The target was a fungal Rad50/SbcC-type AAA domain-containing protein.

Target sequence: MASLDKMAVRGIRSFDDKSIHMIQFFSPLTVIVGYNGSGKTTIIECLKYATTGDLPPNTKGGAFVHDPNMATSHEVKAQVRLRFYNTNKVRINCVRNLQVTKKRAGGLTMKTLESLLQVDDENKPRNKVSLLHDPSSCD

Starting minibinder: QELEFQLGPNSIVRVVDADSPIDESEARRIARRVARRYRRANGIRTPIKVLVFLQGPDSRLRRIDDDQ

Predicted complex (target, then binder):
Amino acid sequence: MASLDKMAVRGIRSFDDKSIHMIQFFSPLTVIVGYNGSGKTTIIECLKYATTGDLPPNTKGGAFVHDPNMATSHEVKAQVRLRFYNTNKVRINCVRNLQVTKKRAGGLTMKTLESLLQVDDENKPRNKVSLLHDPSSCD
Amino acid sequence: QELEFQLGPNSIVRVVDADSPIDESEARRIARRVARRYRRANGIRTPIKVLVFLQGPDSRLRRIDDDQ
Repeated sequence: MASLDKMAVRGIRSFDDKSIHMIQFFSPLTVIVGYNGSGKTTIIECLKYATTGDLPPNTKGGAFVHDPNMATSHEVKAQVRLRFYNTNKVRINCVRNLQVTKKRAGGLTMKTLESLLQVDDENKPRNKVSLLHDPSSCD
Repeated sequence: QELEFQLGPNSIVRVVDADSPIDESEARRIARRVARRYRRANGIRTPIKVLVFLQGPDSRLRRIDDDQ
């Protein structure tokens, strides 16, 4: 059966763009417990974004990406990387990239960057890369 | 408050939002409750292994493995 392995998050919500925040998952059940405001909802949002390409509600203005003002930067690049195994136990890496830039008039511009689906198969050459164009392609 | 993500029947992530800072003992108790609900809902009568994380105020996750 399909199973989550791990996720790396950078530049999303309260997770800054200066370090990679790693989450390891376990079958059948991973439980994350925490105090309100600790970023637990962000983990679910990242899982949904990585697998579907759908951003959380009300984030068209760039609110999903870490605030450039908090990063003390003109722009923030964000990445969500999810490694999982499909129903045939093939290892898959799904990568989503976003960028937010400050506007001169105030506010933010968000740009969706390249999305990648990388399939790791011991019997196939490394570096085979399929670009995820359709966010609904998760198994 | 509790949120869920499911990739398949054997890959579920549950996020439980506590009202106050909690320690490992409380996190294990919450995870045990969640695991019991999962087992009941799926007709599983044997213990399952559950990976538990406790998230601190700095957003860092601390791993607490548990059998449920």

Every structure and binding outcome described here was computed rather than measured.

## Variant 1: L51R

In terms of predicted binding, L51R improved on the starting design and became the template for further substitutions. In binder strand 3, Leu51 had packed against target Phe25, Phe26 and Thr30. Arginine gave up Phe25 but hydrogen-bonded to the target's Gln24 backbone. The site probably suits a long side chain that can both pack and donate a hydrogen bond.

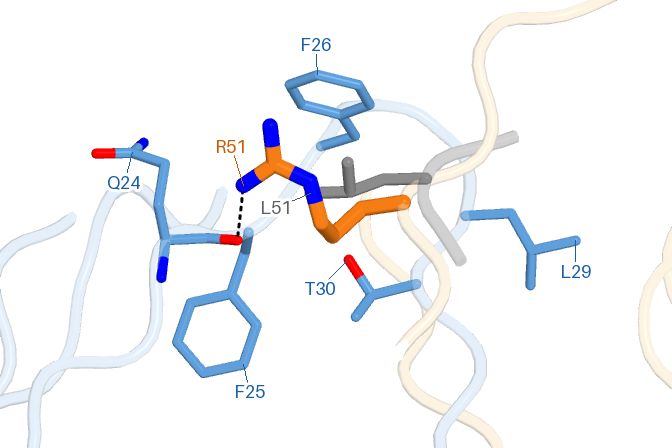
L51R near target Gln24, Phe25, Phe26 and Thr30, with the old side chain gray, the new one orange and target residues blue. Here and below, any dashes link polar atoms that lie close in one sampled model; some don't hold up in repeat predictions, and the text doesn't count them.

## Variant 2: D17Q, A31T, F53M, S59N

Together, these substitutions had no appreciable predicted effect, and the template stayed. In binder strand 3, Met53 kept phenylalanine's packing against target Ile23 and Ile32 but lost Thr30. In strand 4, Asn59 dropped serine's hydrogen bond to target Ser14. Those contacts seemed dispensable in this combination.

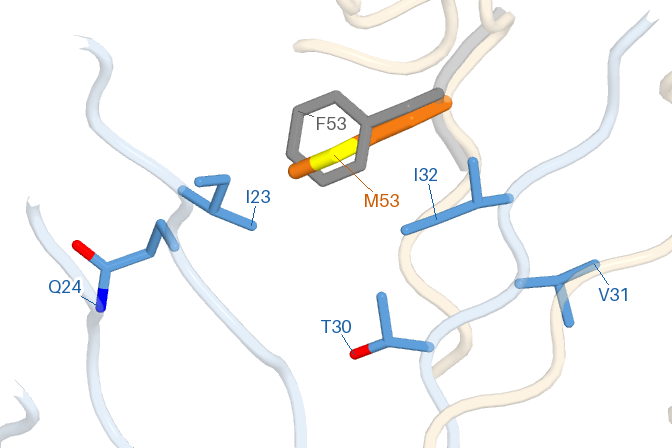
F53M beside target Ile23, Thr30 and Ile32.

## Variant 3: R14Y, D17L, A18L, A27F

The predicted consequence of this set was a large loss of binding. In binder strand 2, Tyr14, Leu17 and Leu18 added packing against target Leu29, Lys40 and Val33, respectively. However, binder Ile22 and Ala31 lost target Val33 and Val31. The bulkier Phe27 may have crowded the binder's helix, though its effect was not isolated.

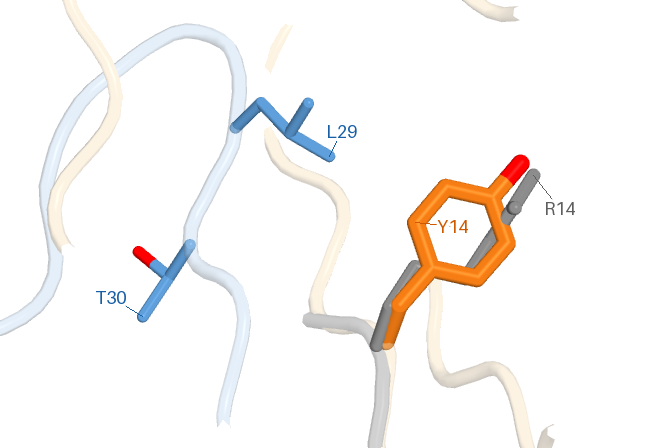
R14Y beside target Leu29 and Thr30.

## Variant 4: Y38F, V50A

This double mutant looked like a step backward in the prediction. Phe38, in the binder's helix, added target Leu29 to tyrosine's contact with Pro28. The smaller Ala50 in strand 3 still touched Leu29, but binder Ile48 lost Pro28. Removing a hydroxyl and trimming a side chain may have loosened this corner.

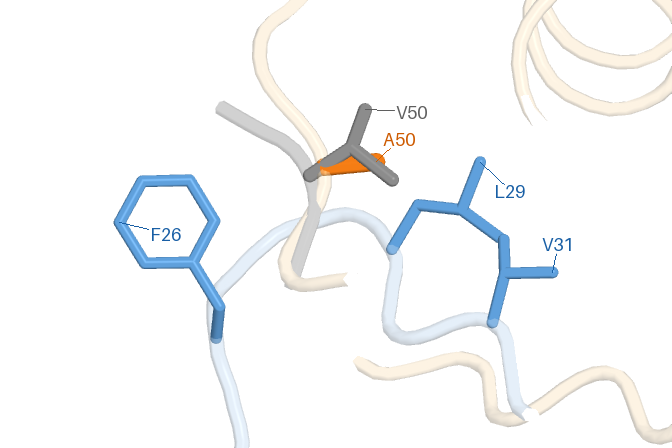
V50A near target Phe26, Leu29 and Val31.

## Variant 5: N10Q, A18Y, A27F, R51F

According to the structural model, these substitutions sharply decreased binding. Binder Phe51, unable to donate a side-chain hydrogen bond, lost arginine's link to target Gln24, along with the Thr30 packing. Loop residue Gln10 lost target Met1. Binder Ile22 and Ala31 again lost their contacts, making Phe27 a recurring suspect.

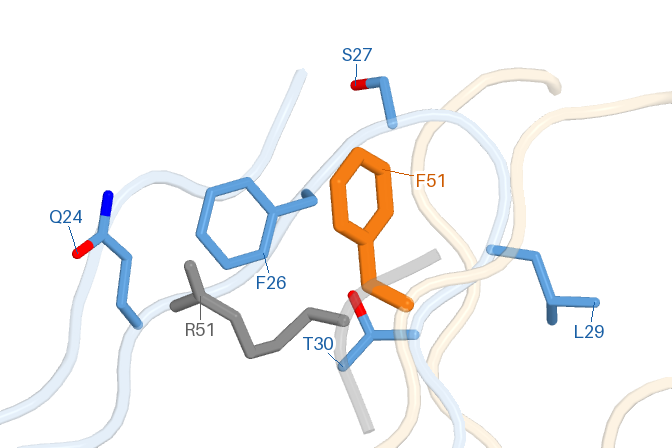
R51F near target Gln24, Phe26 and Thr30.

## Variant 6: I12Y, A31I, Y38N, L61M

For predicted binding, this combination fell far behind the template. In binder strand 2, Tyr12 lost isoleucine's packing against target Leu29, while the helix's Ile31 lost alanine's contact with target Val31. Binder Arg51 and Gln55 also lost backbone hydrogen bonds to the target, suggesting that the new side chains disturbed strand pairing.

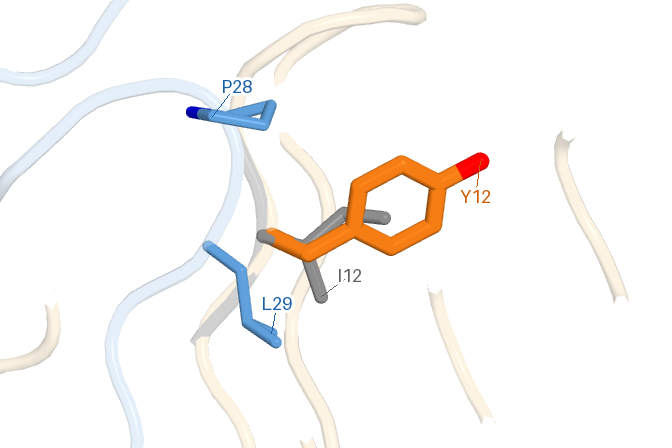
I12Y beside target Pro28 and Leu29.

## Variant 7: D17S, V34I, R51W, S59H

These substitutions were computed to be roughly neutral and were not kept. Binder Trp51 still packed against target Phe26 and hydrogen-bonded to the backbone of Ser27 instead of Gln24, consistent with a donor being useful here. Binder Ser17 gained a hydrogen bond to target Lys40, but lost helix contacts with target Val31 and Pro28 may have offset the gains.

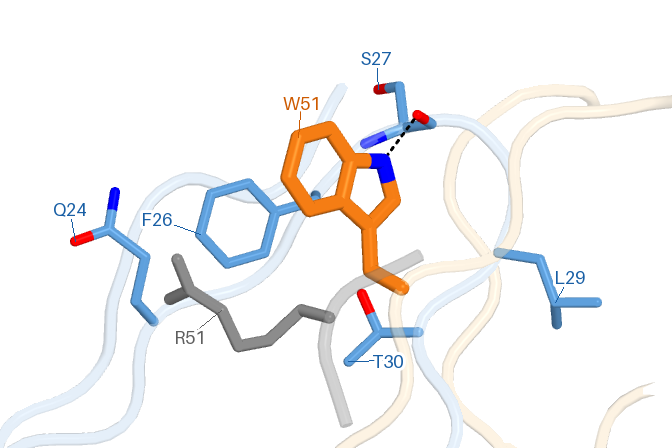
R51W near target Gln24, Phe26 and Ser27.

## Variant 8: L7F, A18E, K49R, F53Y

The predicted result was a gain in binding, and this variant became the template. Binder Tyr53 kept phenylalanine's packing and added a hydrogen bond to the target's Gln24 backbone, as its hydroxyl allows. In strand 1, the larger Phe7 extended leucine's contacts to target Thr51. Loop residue Arg49 settled against target Phe26, and Glu18 added backbone pairing with target Asn36. No single substitution could be credited.

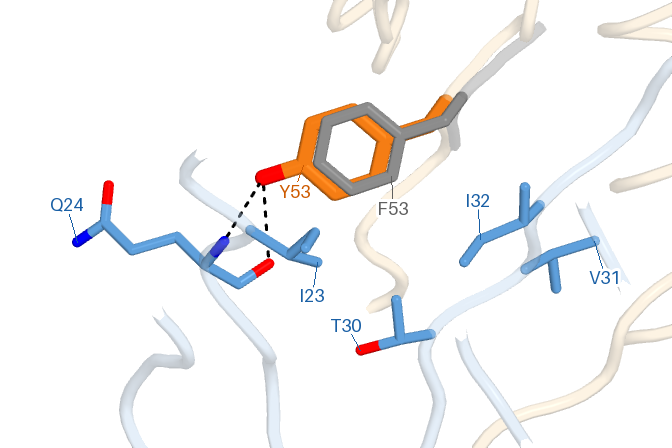
F53Y beside target Ile23, Gln24, Thr30 and Ile32.

## Variant 9: G8S, Q55Y

This pair looked like an improvement in the model and was carried into the template. In binder strand 1, Ser8 hydrogen-bonded to the backbone of target Ala2, where glycine had made no lasting contact. In strand 3, Tyr55 traded glutamine's hydrogen bonds to the target's Ser38 and Lys40 backbone for packing along Ile32 to Tyr35. Either the new polar anchor or the broad ring could have helped.

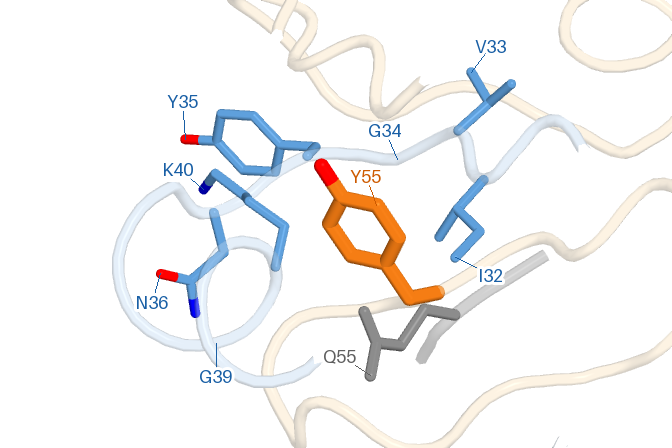
Q55Y beside target Ile32, Val33, Gly34, Tyr35 and Lys40.

## Variant 10: A27K

According to the model, A27K decreased binding. Lysine in the binder's helix still touched target Val33, but binder Ile22 and Ala31 lost their contacts, as in both Phe27 variants. This isolated substitution suggested that position 27 needs a small side chain to let its neighbors reach the target.

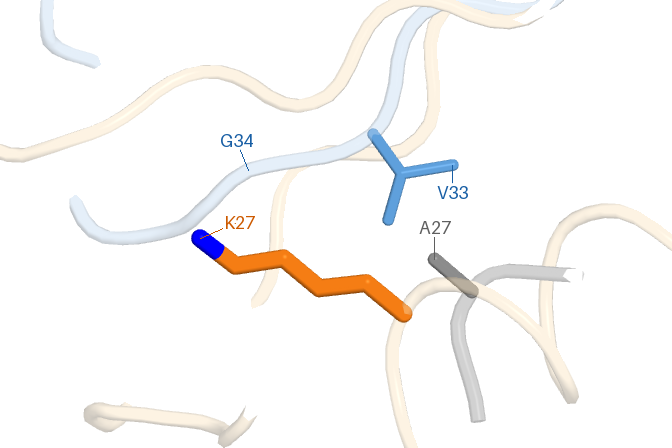
A27K beside target Val33 and Gly34.

## Variant 11: F7W, R49H

In predicted binding, this pair was a large step backward. Binder Trp7 touched the same target residues as phenylalanine, including Leu4 and Phe84, and His49 still met target Phe26. Binder Tyr55 lost some packing, but the contacts did not readily explain so large a drop.

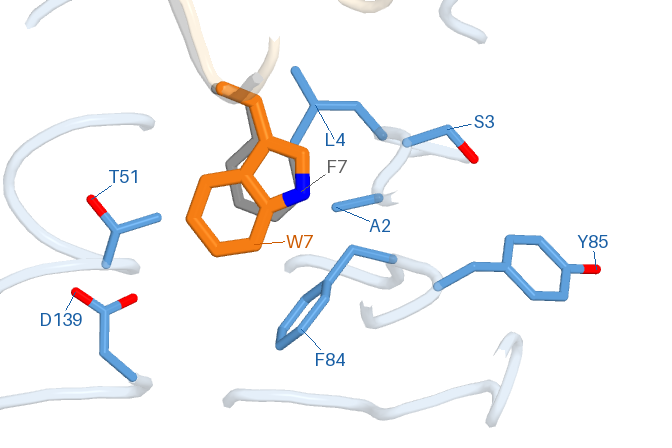
F7W near target Ala2, Ser3, Leu4, Thr51 and Phe84.

## Variant 12: D58N

D58N had essentially no predicted effect, leaving the template unchanged. Neither side chain at this binder loop position made sustained target contact, so the charge probably mattered little. Binder Tyr55 lost target Ile32 and Val33 here too, suggesting that those contacts could shift at little cost.

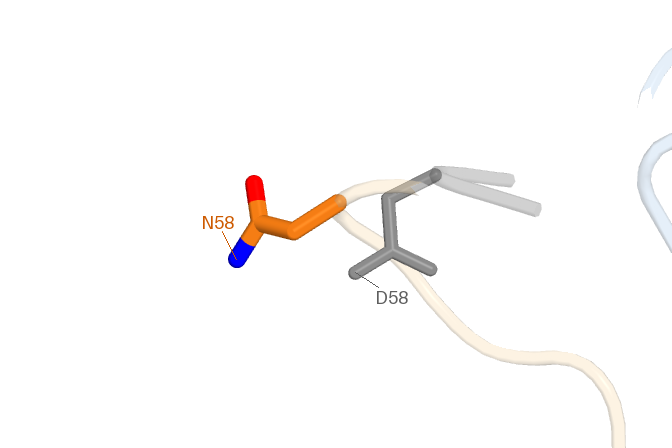
D58N, with no target residue close enough to be drawn.

## Variant 13: D17W

The computed consequence of D17W was no real difference in binding, and it was not kept. In this template, Asp17 of binder strand 2 formed a salt bridge with target Lys40. Tryptophan packed against Lys40 and Gly37 instead, so the charge pair appeared replaceable.

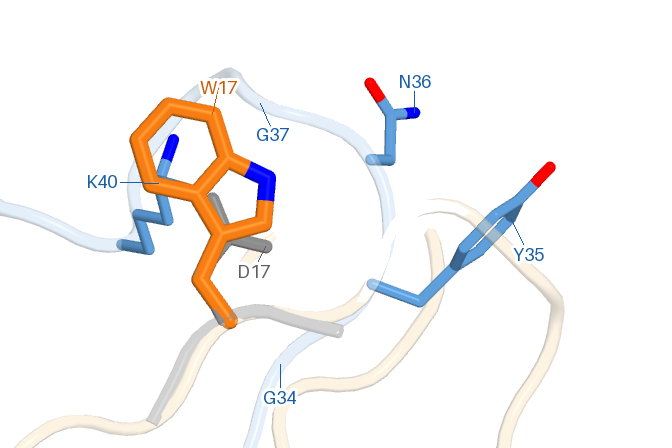
D17W near target Gly37 and Lys40.

## Variant 14: E18Y, I22L, V34I, Y55L

This mutant looked about even with the template in the prediction and was set aside. Binder Leu55 exchanged tyrosine's packing along target Ile32 to Tyr35 for Phe15, Ser38 and Gly39. Leu22 and Ile34 kept their hydrophobic contacts with target Val33 and Val31, respectively. A ring at position 55 seemed optional in this combination.

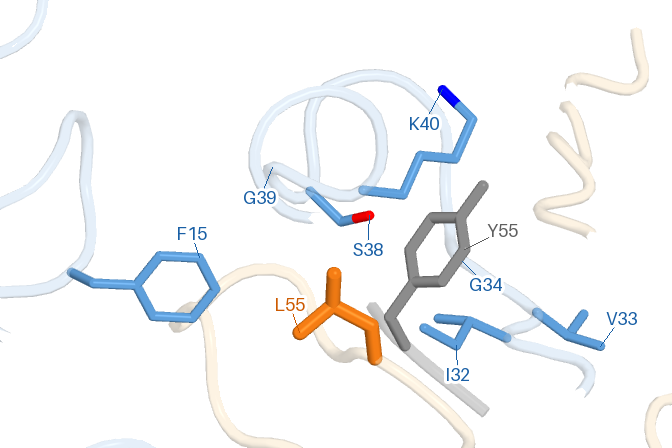
Y55L near target Phe15, Ile32, Ser38, Gly39 and Lys40.

## Variant 15: V50F

The structural model indicated that V50F decreased binding. Like valine, the ring packed against target Leu29, and it found no additional partner. Together with the Ala50 variant, this suggested that a medium-sized side chain fits this strand 3 position best.

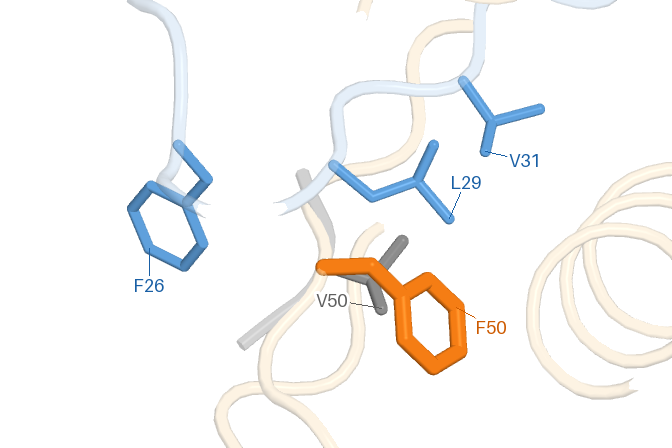
V50F near target Phe26, Leu29 and Val31.

## Variant 16: V13F, V50F

In terms of predicted binding, this pair fell far below the template. In binder strand 2, Phe13 kept valine's contacts with target Phe25 and Leu47 and added Thr30, Ile32, Ile43 and Ile44, while binder Val15 lost Ile32. The drop exceeded that of V50F alone, suggesting that the ring overfilled this hydrophobic pocket.

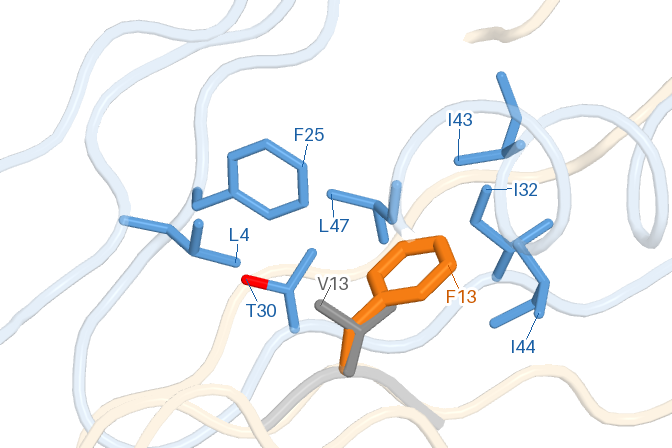
V13F among target Phe25, Thr30, Ile32, Ile43, Ile44 and Leu47.

## Variant 17: D17P

D17P was predicted to be about neutral and was not adopted. Binder Pro17 lost the salt bridge but still packed against target Lys40, while neighboring Glu18 regained backbone pairing with target Asn36. Position 17 again appeared tolerant.

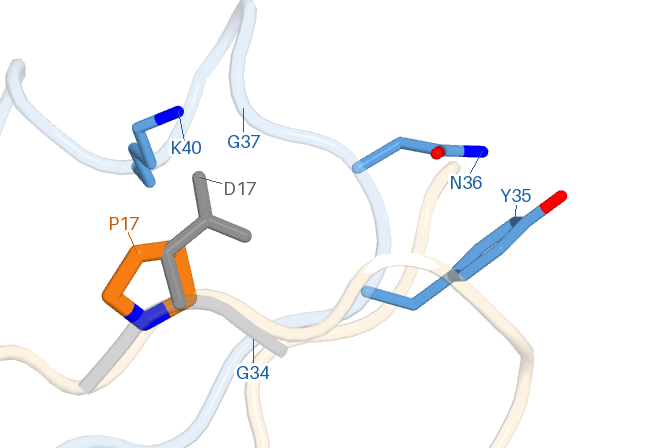
D17P near target Asn36 and Lys40.

## What the predictions favor

The best design was variant 9, carrying L7F, G8S, A18E, K49R, L51R, F53Y and Q55Y. Its predicted binding was far better than that of the starting design, with a confidently modelled interface.

Final sequence: QELEFQFSPNSIVRVVDEDSPIDESEARRIARRVARRYRRANGIRTPIRVRVYLYGPDSRLRRIDDDQ

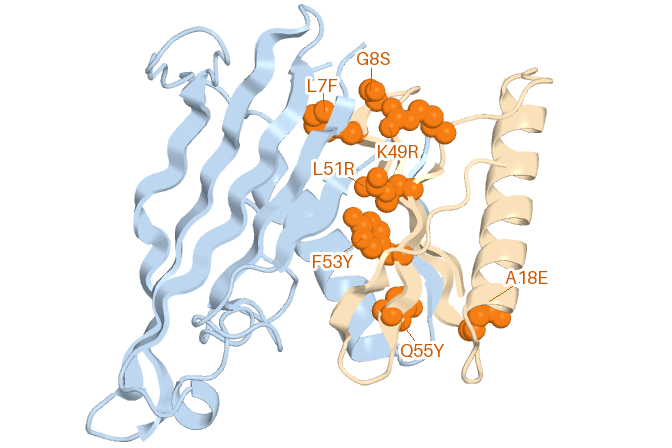
The final complex, with the target pale blue, the binder pale orange and side chains that differ from the start as orange spheres.

The predictions favor preserving the backbone pairing of binder strands 2 and 3 with the target's Pro28 to Gly34 segment. Around it, they favor compact hydrophobic binder residues: Ile12 and Val50 against target Leu29, Val13 against Phe25 and Leu47, and Ala27 and Ala31 against Val33 and Val31.

Near target Gln24 and Phe26, they favor side chains that both pack and donate hydrogen bonds, most clearly binder Arg51 and possibly Tyr53. Binder Phe7 by target Leu4 and Phe84, Ser8 by Ala2, Arg49 by Phe26 and Tyr55 by Tyr35 are worth retaining, although they were introduced only in combinations. Binder positions 17 and 58 appear permissive.

The predictions argue against bulk at binder positions 27 and 50, probably also at 13, and against pairing Trp7 with His49. Extra contacts appear to help only when the neighboring strands and helix stay seated on the target.